Engineer: The target is a glycoside hydrolase family 13 N-terminal domain-containing protein from a Gammaproteobacteria bacterium.

Target sequence: MNNWESREGSPQPLGVNFIAAEQAWNFALYSKHAASVTLHLFHPDETQRPFYSYHFRPLLNKSGRIWYCRLAGDMVDGARYYAYQIDGPHDLQAGHRFDAQKWLLDPYCRAVYFPFSFSRRASIGPGSNAGKAPLGIIFCSTGSGGKLDASH

Starting minibinder: QPPEEIELDPFDLFSPKEKETIKEALKTGNYDKAFQVILEVLGSEKIATVIFDMILARAGLIDL

Predicted complex (target, then binder):
């Protein structure tokens, strides 16, 4: 199967991974109950606003509980950081505490950036933590077989 | 590398004994103990908070 596990990416491995054969980045995120997922990408010099946001579509970008997308390398070019926004059920008796206003760190990120305006309080309390949240870093891990850039 | 960028691999940050202590604390619901072990090893509350949340999410103990 080549095609591609799909044109929209692969549910494995989780996290952000460069796919050298396709010159593209794969983002894969597990969530048991998410109903919507948005990926935000950030340049290193502007961490208060994403320059690009990808809105996952459940029919195209989801397999079971894993949300995923594939972005061509030139779409991600210049991106250094990423975060998710996720919404889902708000039934506290079932333990669901989604807050669509939060920028969330990928649990499988391999490195984290703390912006100057980082605020742990903003992440704990209700409402937006935009610009105050830790961000995942996009880079190729040598252990995954990806390629970081021409400096190698 | 900006000093505010920190490489993380939760499985590589802890000794086998520390991992076992954290796992046992989470298994018995003693989240305060798990966090305190992580904080003691890492020495930073903000980093420990991130690592703790990552561990909980990867273990399926919280939804993202």
């Amino acid at each position: 199967m080549n095609n591609w596990e799909s044109r929209e990416g692969s549910p494995q491995p989780l996290g952000v991974n460069f796919i050298a054969a396709e010159q593209a980045w794969n983002f894969a995120l597990y969530s048991k109950h998410a109903a919507s997922v948005t990926l935000h990408l950030f340049h290193p010099d502007e961490t208060q606003r994403p320059f690009y946001s990808y809105h996952f579509r459940p029919l195209l970008n989801k397999s079971g509980r894993i949300w995923y997308c594939r972005l061509a390398g030139d779409m991600v070019d210049g991106a250094r950081y990423y975060a998710y926004q996720i919404d889902g059920p708000h039934d506290l008796q079932a333990g669901h505490r989604f807050d669509a206003q939060k920028w969330l760190l990928d649990p499988y990120c391999r490195a984290v950036y703390f912006p100057f305006s980082f605020s742990r309080r903003a992440s704990i309390g209700p409402g937006s933590n935009a610009g105050k949240a830790p961000l995942g870093i996009i880079f190729c891990s040598t252990g995954s077989g990806g390629k970081l850039d021409a400096s190698h | 590398q900006p000093p505010e960028e920190i490489e993380l691999d939760p499985f590589d940050l802890f000794s086998p004994k520390e991992k076992e202590t954290i796992k046992e604390a989470l298994k018995t619901g003693n989240y305060d103990k798990a966090f305190q072990v992580i904080l003691e090893v890492l020495g930073s509350e903000k980093i420990a908070t991130v690592i703790f949340d990552m561990i909980l999410a990867r273990a399926g103990l919280i939804d993202l």

Analyst: All structures and binding changes here come from a model's predictions and its scoring of the interface, with nothing measured in a lab.

Engineer: The first trial is p.Glu7Ser, in the binder's strand. Glu7 only grazes the target's Arg110 and Ala111. What happens?

Analyst: Computed binding goes down sharply, and the binder has no reliable placement. Such faint contacts don't explain so large a drop. The starting design remains the parent, the best so far.

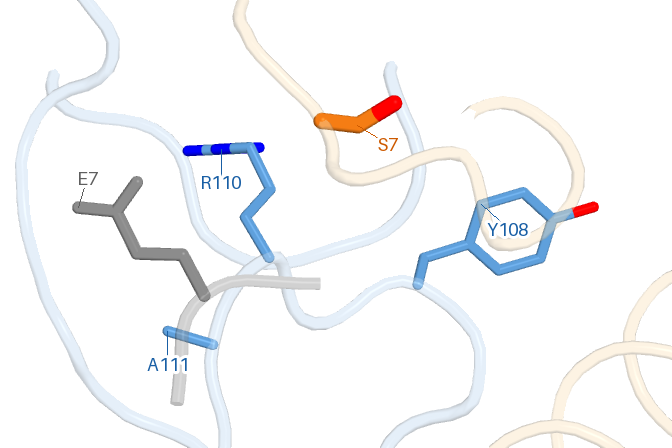
Binder p.Glu7Ser overlaid on the parent's pose near target Arg110 and Ala111, with the old side chain gray, the new one orange and target residues blue. Dashes in these pictures mark polar contacts in a single prediction; the text follows the consensus of the predictions, so the two can differ.

Engineer: Next come p.Glu4Lys, p.Gln36Glu, p.Ile47Lys and p.Asp63Glu. Strand residue Glu4 lies against target Tyr113 and pairs backbones with Phe114, which helical Ile47 also touches. Gln36 has no lasting contact. Asp63, in the binder's tail, hydrogen-bonds to target Ser31 and the Lys32 and His33 backbones.

Analyst: The variant is far inferior by the score, with no trustworthy pose. A charged lysine may suit the Phe114 ring poorly, but the four effects can't be separated.

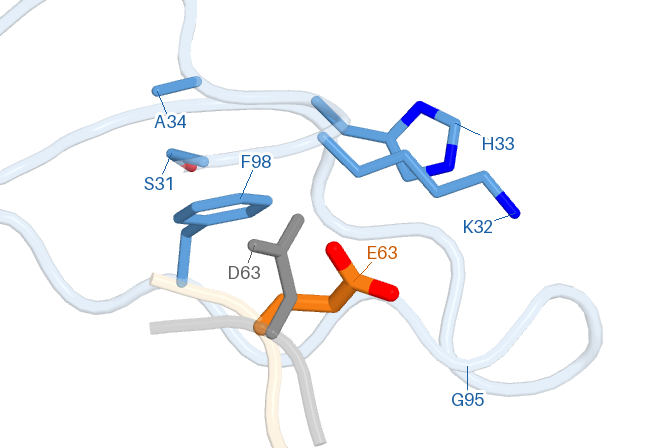
Binder p.Asp63Glu with target Ser31, Lys32, His33 and Phe98.

Engineer: What about p.Leu64Gln? The binder's last residue nestles among target Leu29, Ile86, Leu104 and Pro107.

Analyst: Computed binding goes down steeply, leaving the pose uncertain. Those neighbors are all nonpolar, so an amide would probably give up water without finding hydrogen-bond partners.

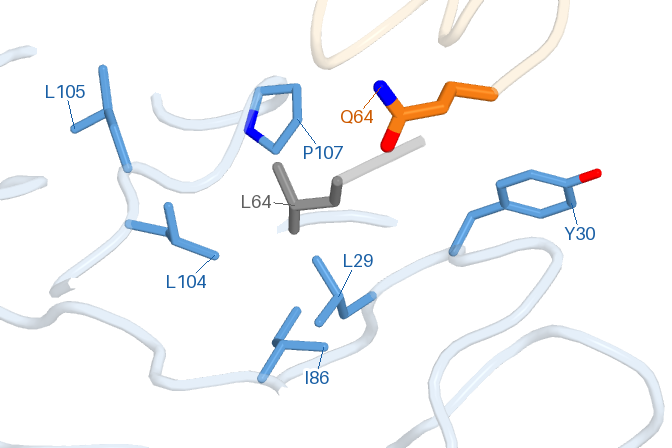
Binder p.Leu64Gln overlaid among target Leu29, Ile86, Leu104 and Pro107.

Engineer: Now p.Glu5Thr with p.Ile6Asn, both in the strand. Glu5 forms a salt bridge with target Arg80, hydrogen-bonds to Tyr81 and touches Tyr113 and Ile137. Ile6 pairs backbones with target Val112 and rests on Phe114.

Analyst: This pair is much inferior by the score, and no dependable complex emerges. Threonine can't form the salt bridge, and asparagine puts a polar group where a hydrocarbon was. Either could be responsible.

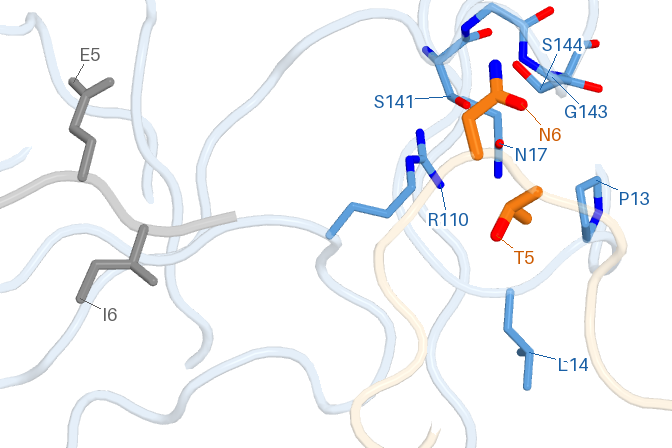
Binder p.Glu5Thr and p.Ile6Asn overlaid on the parent's pose, with target Asn17, Arg110 and Ser141.

Engineer: Take p.Glu4Gln, p.Met54His, p.Arg58Glu and p.Asp63Gln. Besides changing Glu4 and Asp63 again, this replaces two helix residues that lie on target Pro107. Arg58 also hydrogen-bonds to that proline's backbone and touches Tyr108.

Analyst: There is a large drop in computed binding, and the placement is unresolved. Glutamate can't donate arginine's hydrogen bond, which is one plausible cost among several.

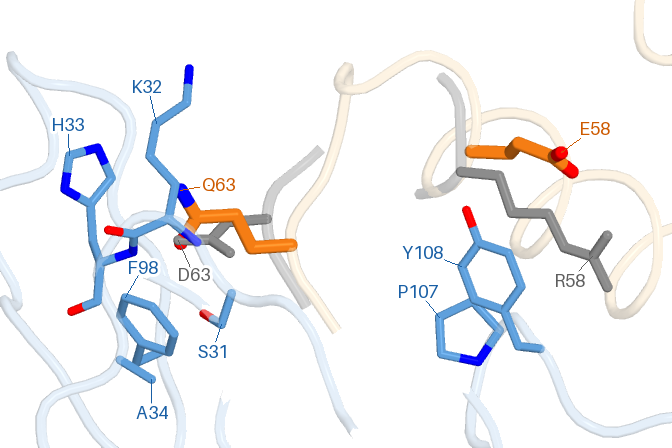
Binder p.Asp63Gln and p.Arg58Glu overlaid near target Ser31, Lys32, Pro107 and Tyr108.

Engineer: How does p.Leu64Ala fare, in the pocket lined by target Leu29 and Ile86?

Analyst: By the score it is far inferior, with no credible pose. Alanine is nonpolar but probably too short to fill the space. Together with the glutamine result, this suggests that both size and greasiness matter.

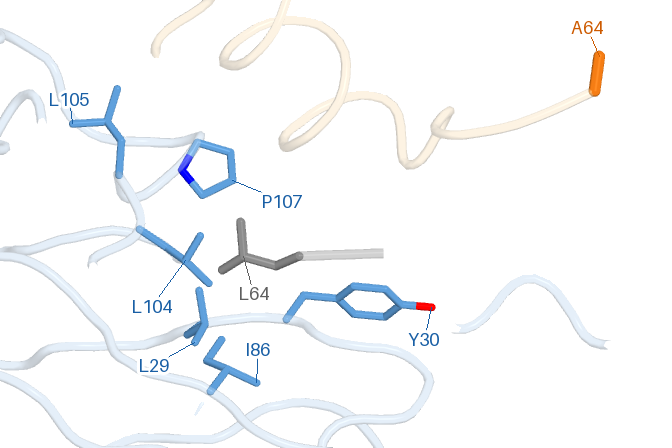
Binder p.Leu64Ala overlaid among target Leu29, Ile86 and Leu104.

Engineer: The next pair is p.Glu5Ile and p.Val50Tyr. Glu5 is the partner of target Arg80, while helical Val50 sits against target Leu105, Phe114 and Pro134.

Analyst: Computed binding goes down a long way, and the binder isn't convincingly docked. Isoleucine removes the charge pair, and tyrosine may crowd the valine's site.

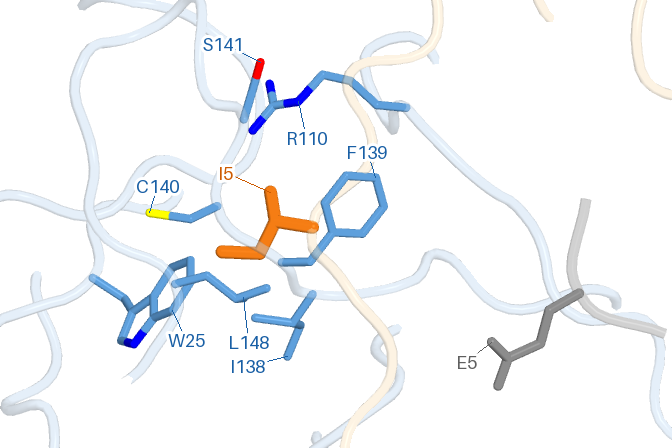
Binder p.Glu5Ile overlaid on the parent's pose, with target Trp25, Ile138 and Phe139.

Engineer: And p.Glu5Trp with p.Lys46Ile? Glu5 touches target Tyr81 and Tyr113 as well as Arg80, and helical Lys46 lies along target Phe114 and Phe118.

Analyst: The result is greatly inferior by the score and lacks a reliable pose. Aromatic neighbors might seem to invite hydrophobic replacements, but tryptophan sacrifices the salt bridge and isoleucine lacks lysine's reach. Neither explanation is isolated.

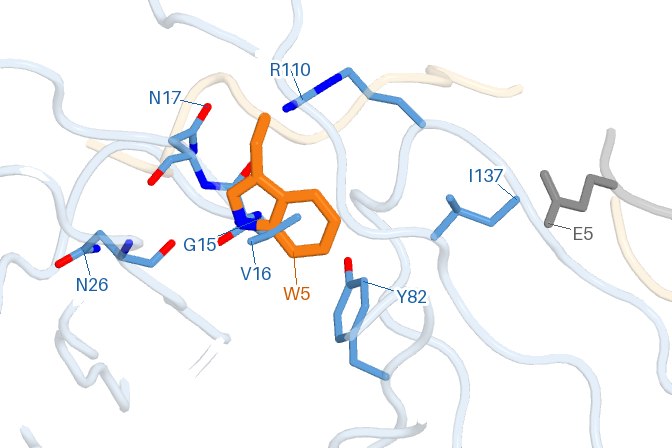
Binder p.Glu5Trp overlaid on the parent's pose, with target Asn26, Tyr82 and Ile137.

Engineer: Then there are p.Val50Leu and p.Met54Ile, a helical turn apart. Val50 meets target Leu105, Phe114 and Pro134, and Met54 meets Pro107.

Analyst: Down goes computed binding, by a wide margin, with the pose in doubt. Both replacements are hydrophobic, so shape may be the issue: leucine is larger than valine, and isoleucine branches close to the backbone.

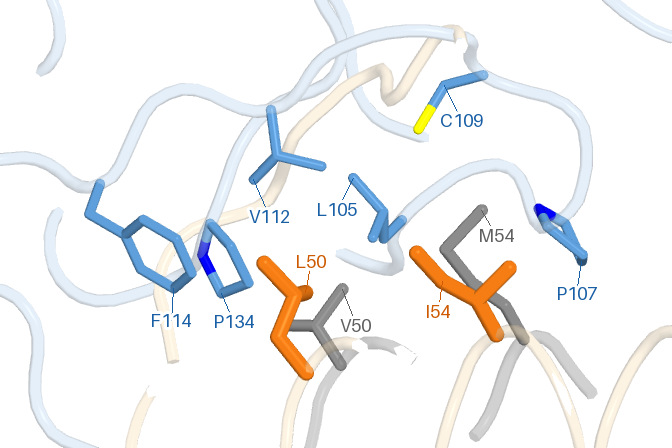
Binder p.Val50Leu and p.Met54Ile overlaid near target Leu105, Pro107, Phe114 and Pro134.

Engineer: What does p.Asp63Ala do alone? The aspartate hydrogen-bonds to the target's Ser31 to His33 loop and touches Phe98.

Analyst: It is markedly inferior by the score, with no settled placement. Alanine has no side-chain acceptor, so the parent's tail probably loses a polar anchor.

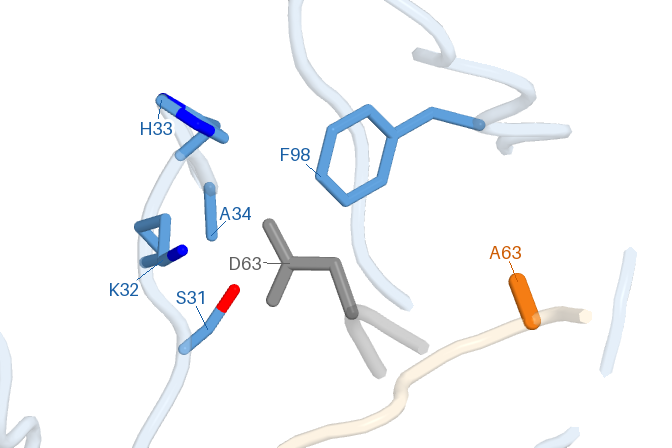
Binder p.Asp63Ala overlaid near target Ser31, Lys32, His33 and Phe98.

Engineer: Consider p.Ile6Ala and p.Leu8Ala. Ile6 rests on target Phe114. Leu8, just past the strand, rests on target Val112 and pairs backbones with Arg110.

Analyst: Computed binding goes down heavily, and no pose is dependable. Alanine can still make backbone hydrogen bonds, but it buries less surface and favors strands less, which may undermine the pairing.

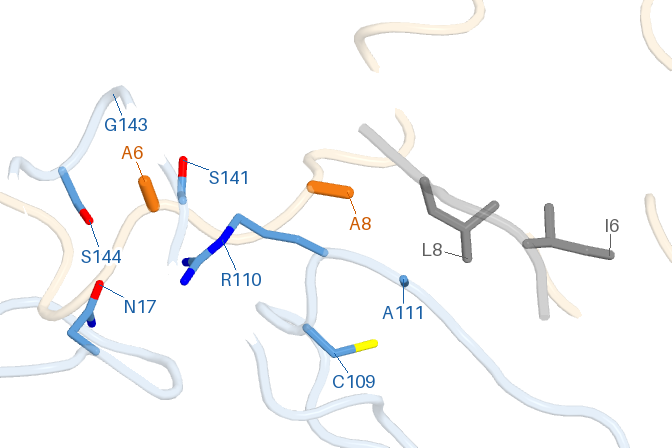
Binder p.Leu8Ala and p.Ile6Ala overlaid near target Cys109, Arg110 and Ala111.

Engineer: Here are p.Glu5Pro, p.Glu45Gly, p.Val50Ile and p.Leu64Phe. Helical Glu45 just brushes target Arg120. The other three hold the Arg80 salt bridge, the contact by Pro134 and the Leu29 pocket on the target, respectively.

Analyst: The combination is far inferior by the score, its placement unclear. Proline can disrupt a strand, glycine can loosen a helix, and the larger hydrophobes may not fit. We can't blame any one of them.

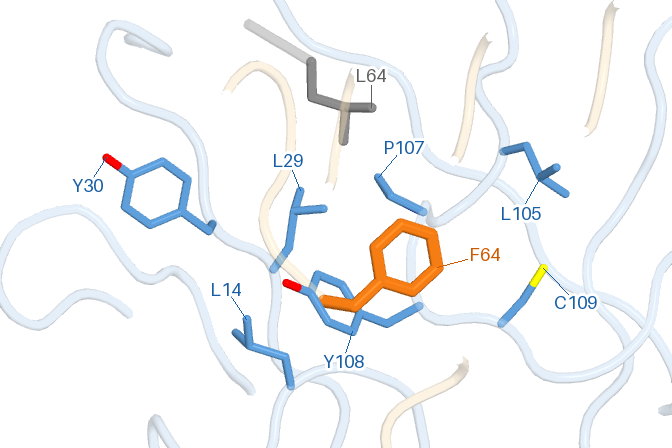
Binder p.Leu64Phe overlaid near target Leu29, Tyr30, Leu105 and Pro107.

Engineer: What of p.Leu64Asp, replacing the leucine between target Leu29, Ile86, Leu104 and Pro107?

Analyst: Computed binding goes down drastically, without a believable pose. Burying a charge among those side chains is likely to be costly.

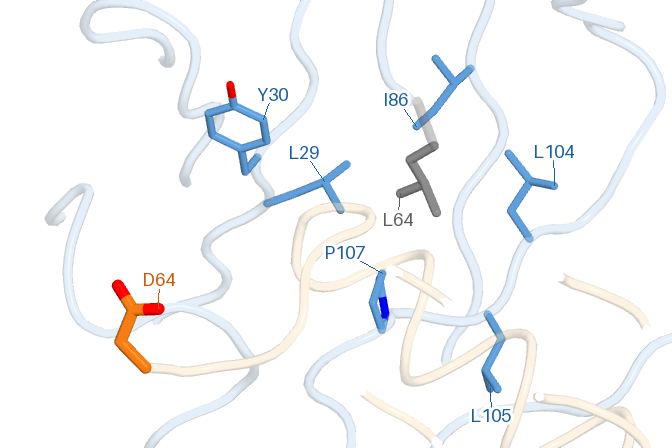
Binder p.Leu64Asp overlaid among target Leu29, Ile86, Leu104 and Pro107.

Engineer: Next are p.Ile6Val and p.Leu8Val, at the positions resting on target Phe114 and Val112. How do they compare?

Analyst: Computed binding goes up, and this becomes the parent. Val6 keeps isoleucine's contacts. Val8 keeps its backbone bond and now touches target Cys109, Arg110, Ala111 and Val112, although binder Thr49 loses a hydrogen bond to target Arg120. Valine favors strands and offers more bulk than alanine, so it may fit this edge more snugly. The credit belongs to the pair.

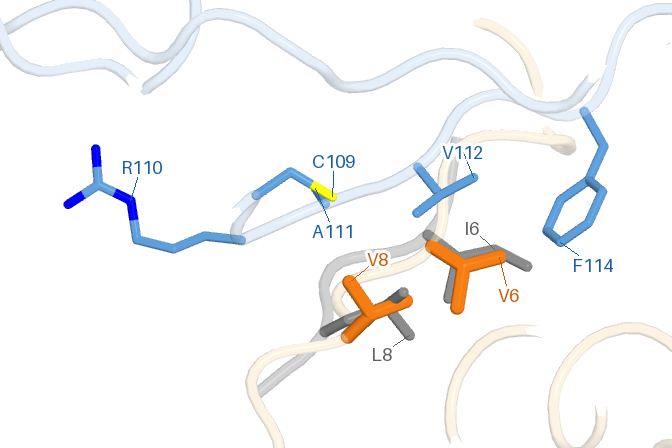
Binder p.Leu8Val and p.Ile6Val with target Cys109, Arg110, Ala111, Val112 and Phe114.

Engineer: On that parent, what about p.Thr49Ser? This helix residue now simply leans on target Arg120.

Analyst: It is superior by the score and is carried forward. Ser49 still touches Arg120, while binder Pro3 gains contacts with target Pro115 and Phe116. Removing a methyl group may let the binder settle differently, but the local contacts don't explain the gain.

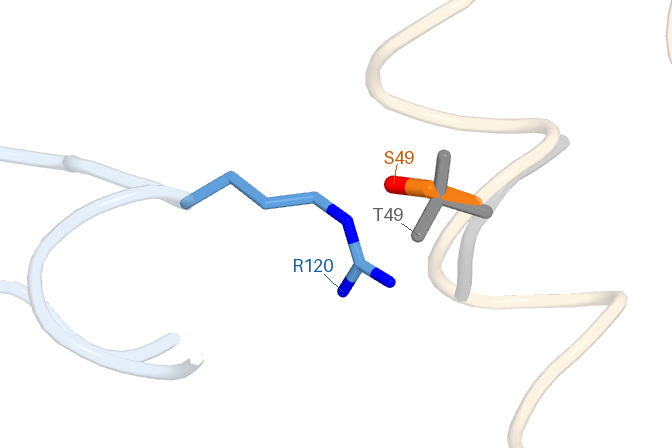
Binder p.Thr49Ser beside target Arg120.

Engineer: Now p.Gln1Leu, p.Asp53Glu, p.Arg58Asn and p.Asp63Gln. Terminal Gln1 skims target Phe116 and Phe118, and helical Asp53 skims Arg120. Arg58 hydrogen-bonds to the target's Pro107 backbone, and Asp63 to its Ser31 loop.

Analyst: Computed binding goes down sharply, so the parent stays. The pose shifts. Leu1 grazes target Ala111, and Glu53 touches Leu105 and Pro134 and hydrogen-bonds to Ser123. Asn58 still touches Pro107 but lacks the hydrogen bond, and Gln63 moves to Arg97. Binder Pro3 also loses its packing. The new contacts apparently fail to compensate for the lost ones.

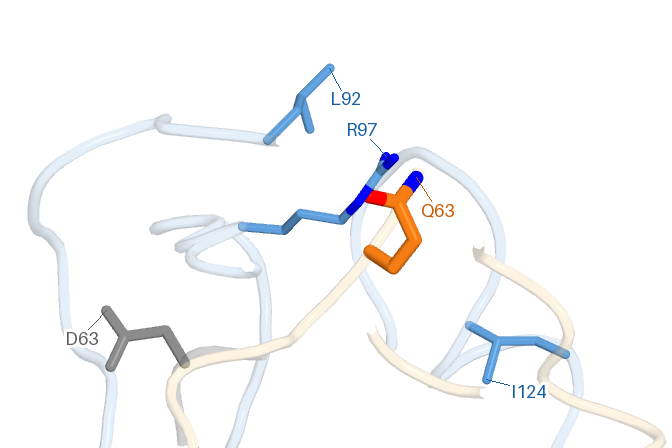
Binder p.Asp63Gln, with the parent overlaid on the variant's pose, near target Leu92, Arg97 and Ile124.

Engineer: Another trial combines p.Pro3Gly, p.Leu13Tyr, p.Ala59Glu and p.Leu64Met. Pro3, just before the strand, touches target Tyr113, Pro115 and Phe116. Loop residue Leu13 and helical Ala59 have no persistent target contacts. Leu64 currently touches target Leu29, Ile86 and Pro107.

Analyst: This variant is superior by the score, and all four mutations pass into the parent. Gly3 makes a backbone hydrogen bond to target Tyr113, while Tyr13 and Glu59 stay clear of the target. Met64 keeps the pocket contacts, adds Leu104 and hydrogen-bonds through its backbone to Ser31. A flexible nonpolar chain plausibly suits that pocket, though its contribution isn't isolated. Binder Glu4 loses its packing on target Phe114, and Asp63 loses its bonds to Ser31 and Lys32, so those aren't indispensable here.

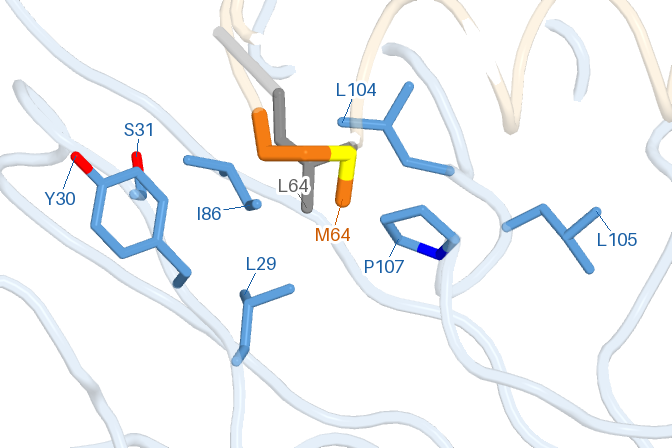
Binder p.Leu64Met with target Leu29, Ser31, Ile86, Leu104 and Pro107.

Engineer: What about p.Pro2Ala, p.Glu4Asp, p.Lys46Gln and p.Met54Ile? Pro2 rests on target Phe116, and Glu4 pairs backbones with Phe114. Lys46 lies along target Phe114 and Phe118, and Met54 along Leu105 and Pro107.

Analyst: Computed binding goes down, and the parent is retained. Ala2 only brushes target Tyr113 and Phe116, while the other three keep their contacts and binder Glu7 gains one with target Lys147. Losing the proline's packing may matter, but with so much preserved the cause is unclear.

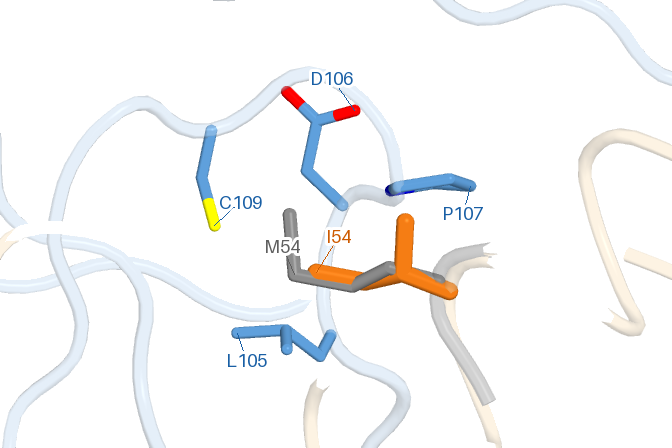
Binder p.Met54Ile with target Leu105 and Pro107.

Engineer: Which design is best overall?

Analyst: The one carrying p.Pro3Gly, p.Ile6Val, p.Leu8Val, p.Leu13Tyr, p.Thr49Ser, p.Ala59Glu and p.Leu64Met. It is far superior to the start by the score, and its interface is predicted with confidence.

Final sequence: QPGEEVEVDPFDYFSPKEKETIKEALKTGNYDKAFQVILEVLGSEKIASVIFDMILAREGLIDM

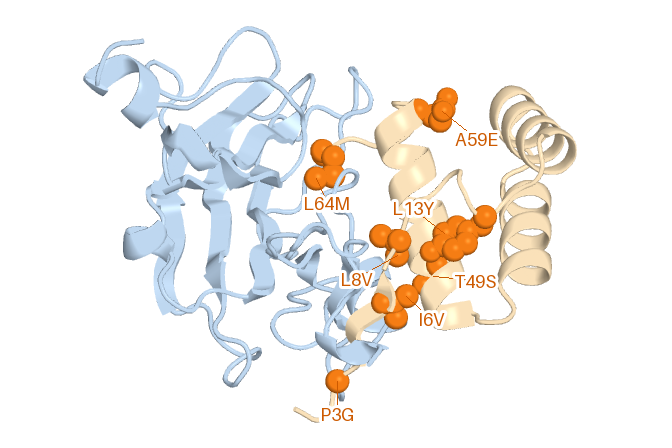
The final complex, with the target pale blue, the binder pale orange and side chains that differ from the start as orange spheres.

Engineer: So what does this target want from a binder?

Analyst: The predictions favor backbone pairing from binder positions 4, 6 and 8 to target Phe114, Val112 and Arg110, with compact valines at 6 and 8 and Glu5 facing target Arg80 and Tyr81. Keeping Glu7 is favored too, for unclear reasons.

Along the helix, they favor Lys46, Ile47 and a small Val50 around target Phe114, and Ser49 and Asp53 beside target Arg120, where Asp53 now forms a salt bridge. Met54, Ala57 and Arg58 cover target Pro107, with the arginine donating a hydrogen bond. Of these helix preferences, only Ser49 is tested alone.

In the tail, they favor Asp63 and a sizeable aliphatic residue at 64, methionine or leucine, for the target's Leu29 pocket. They disfavor polar, charged or tiny side chains at 64, and alanine at 63 or at both 6 and 8. Replacing Glu5 or Arg58, or enlarging Val50, also looks risky, although those changes appear only in combinations.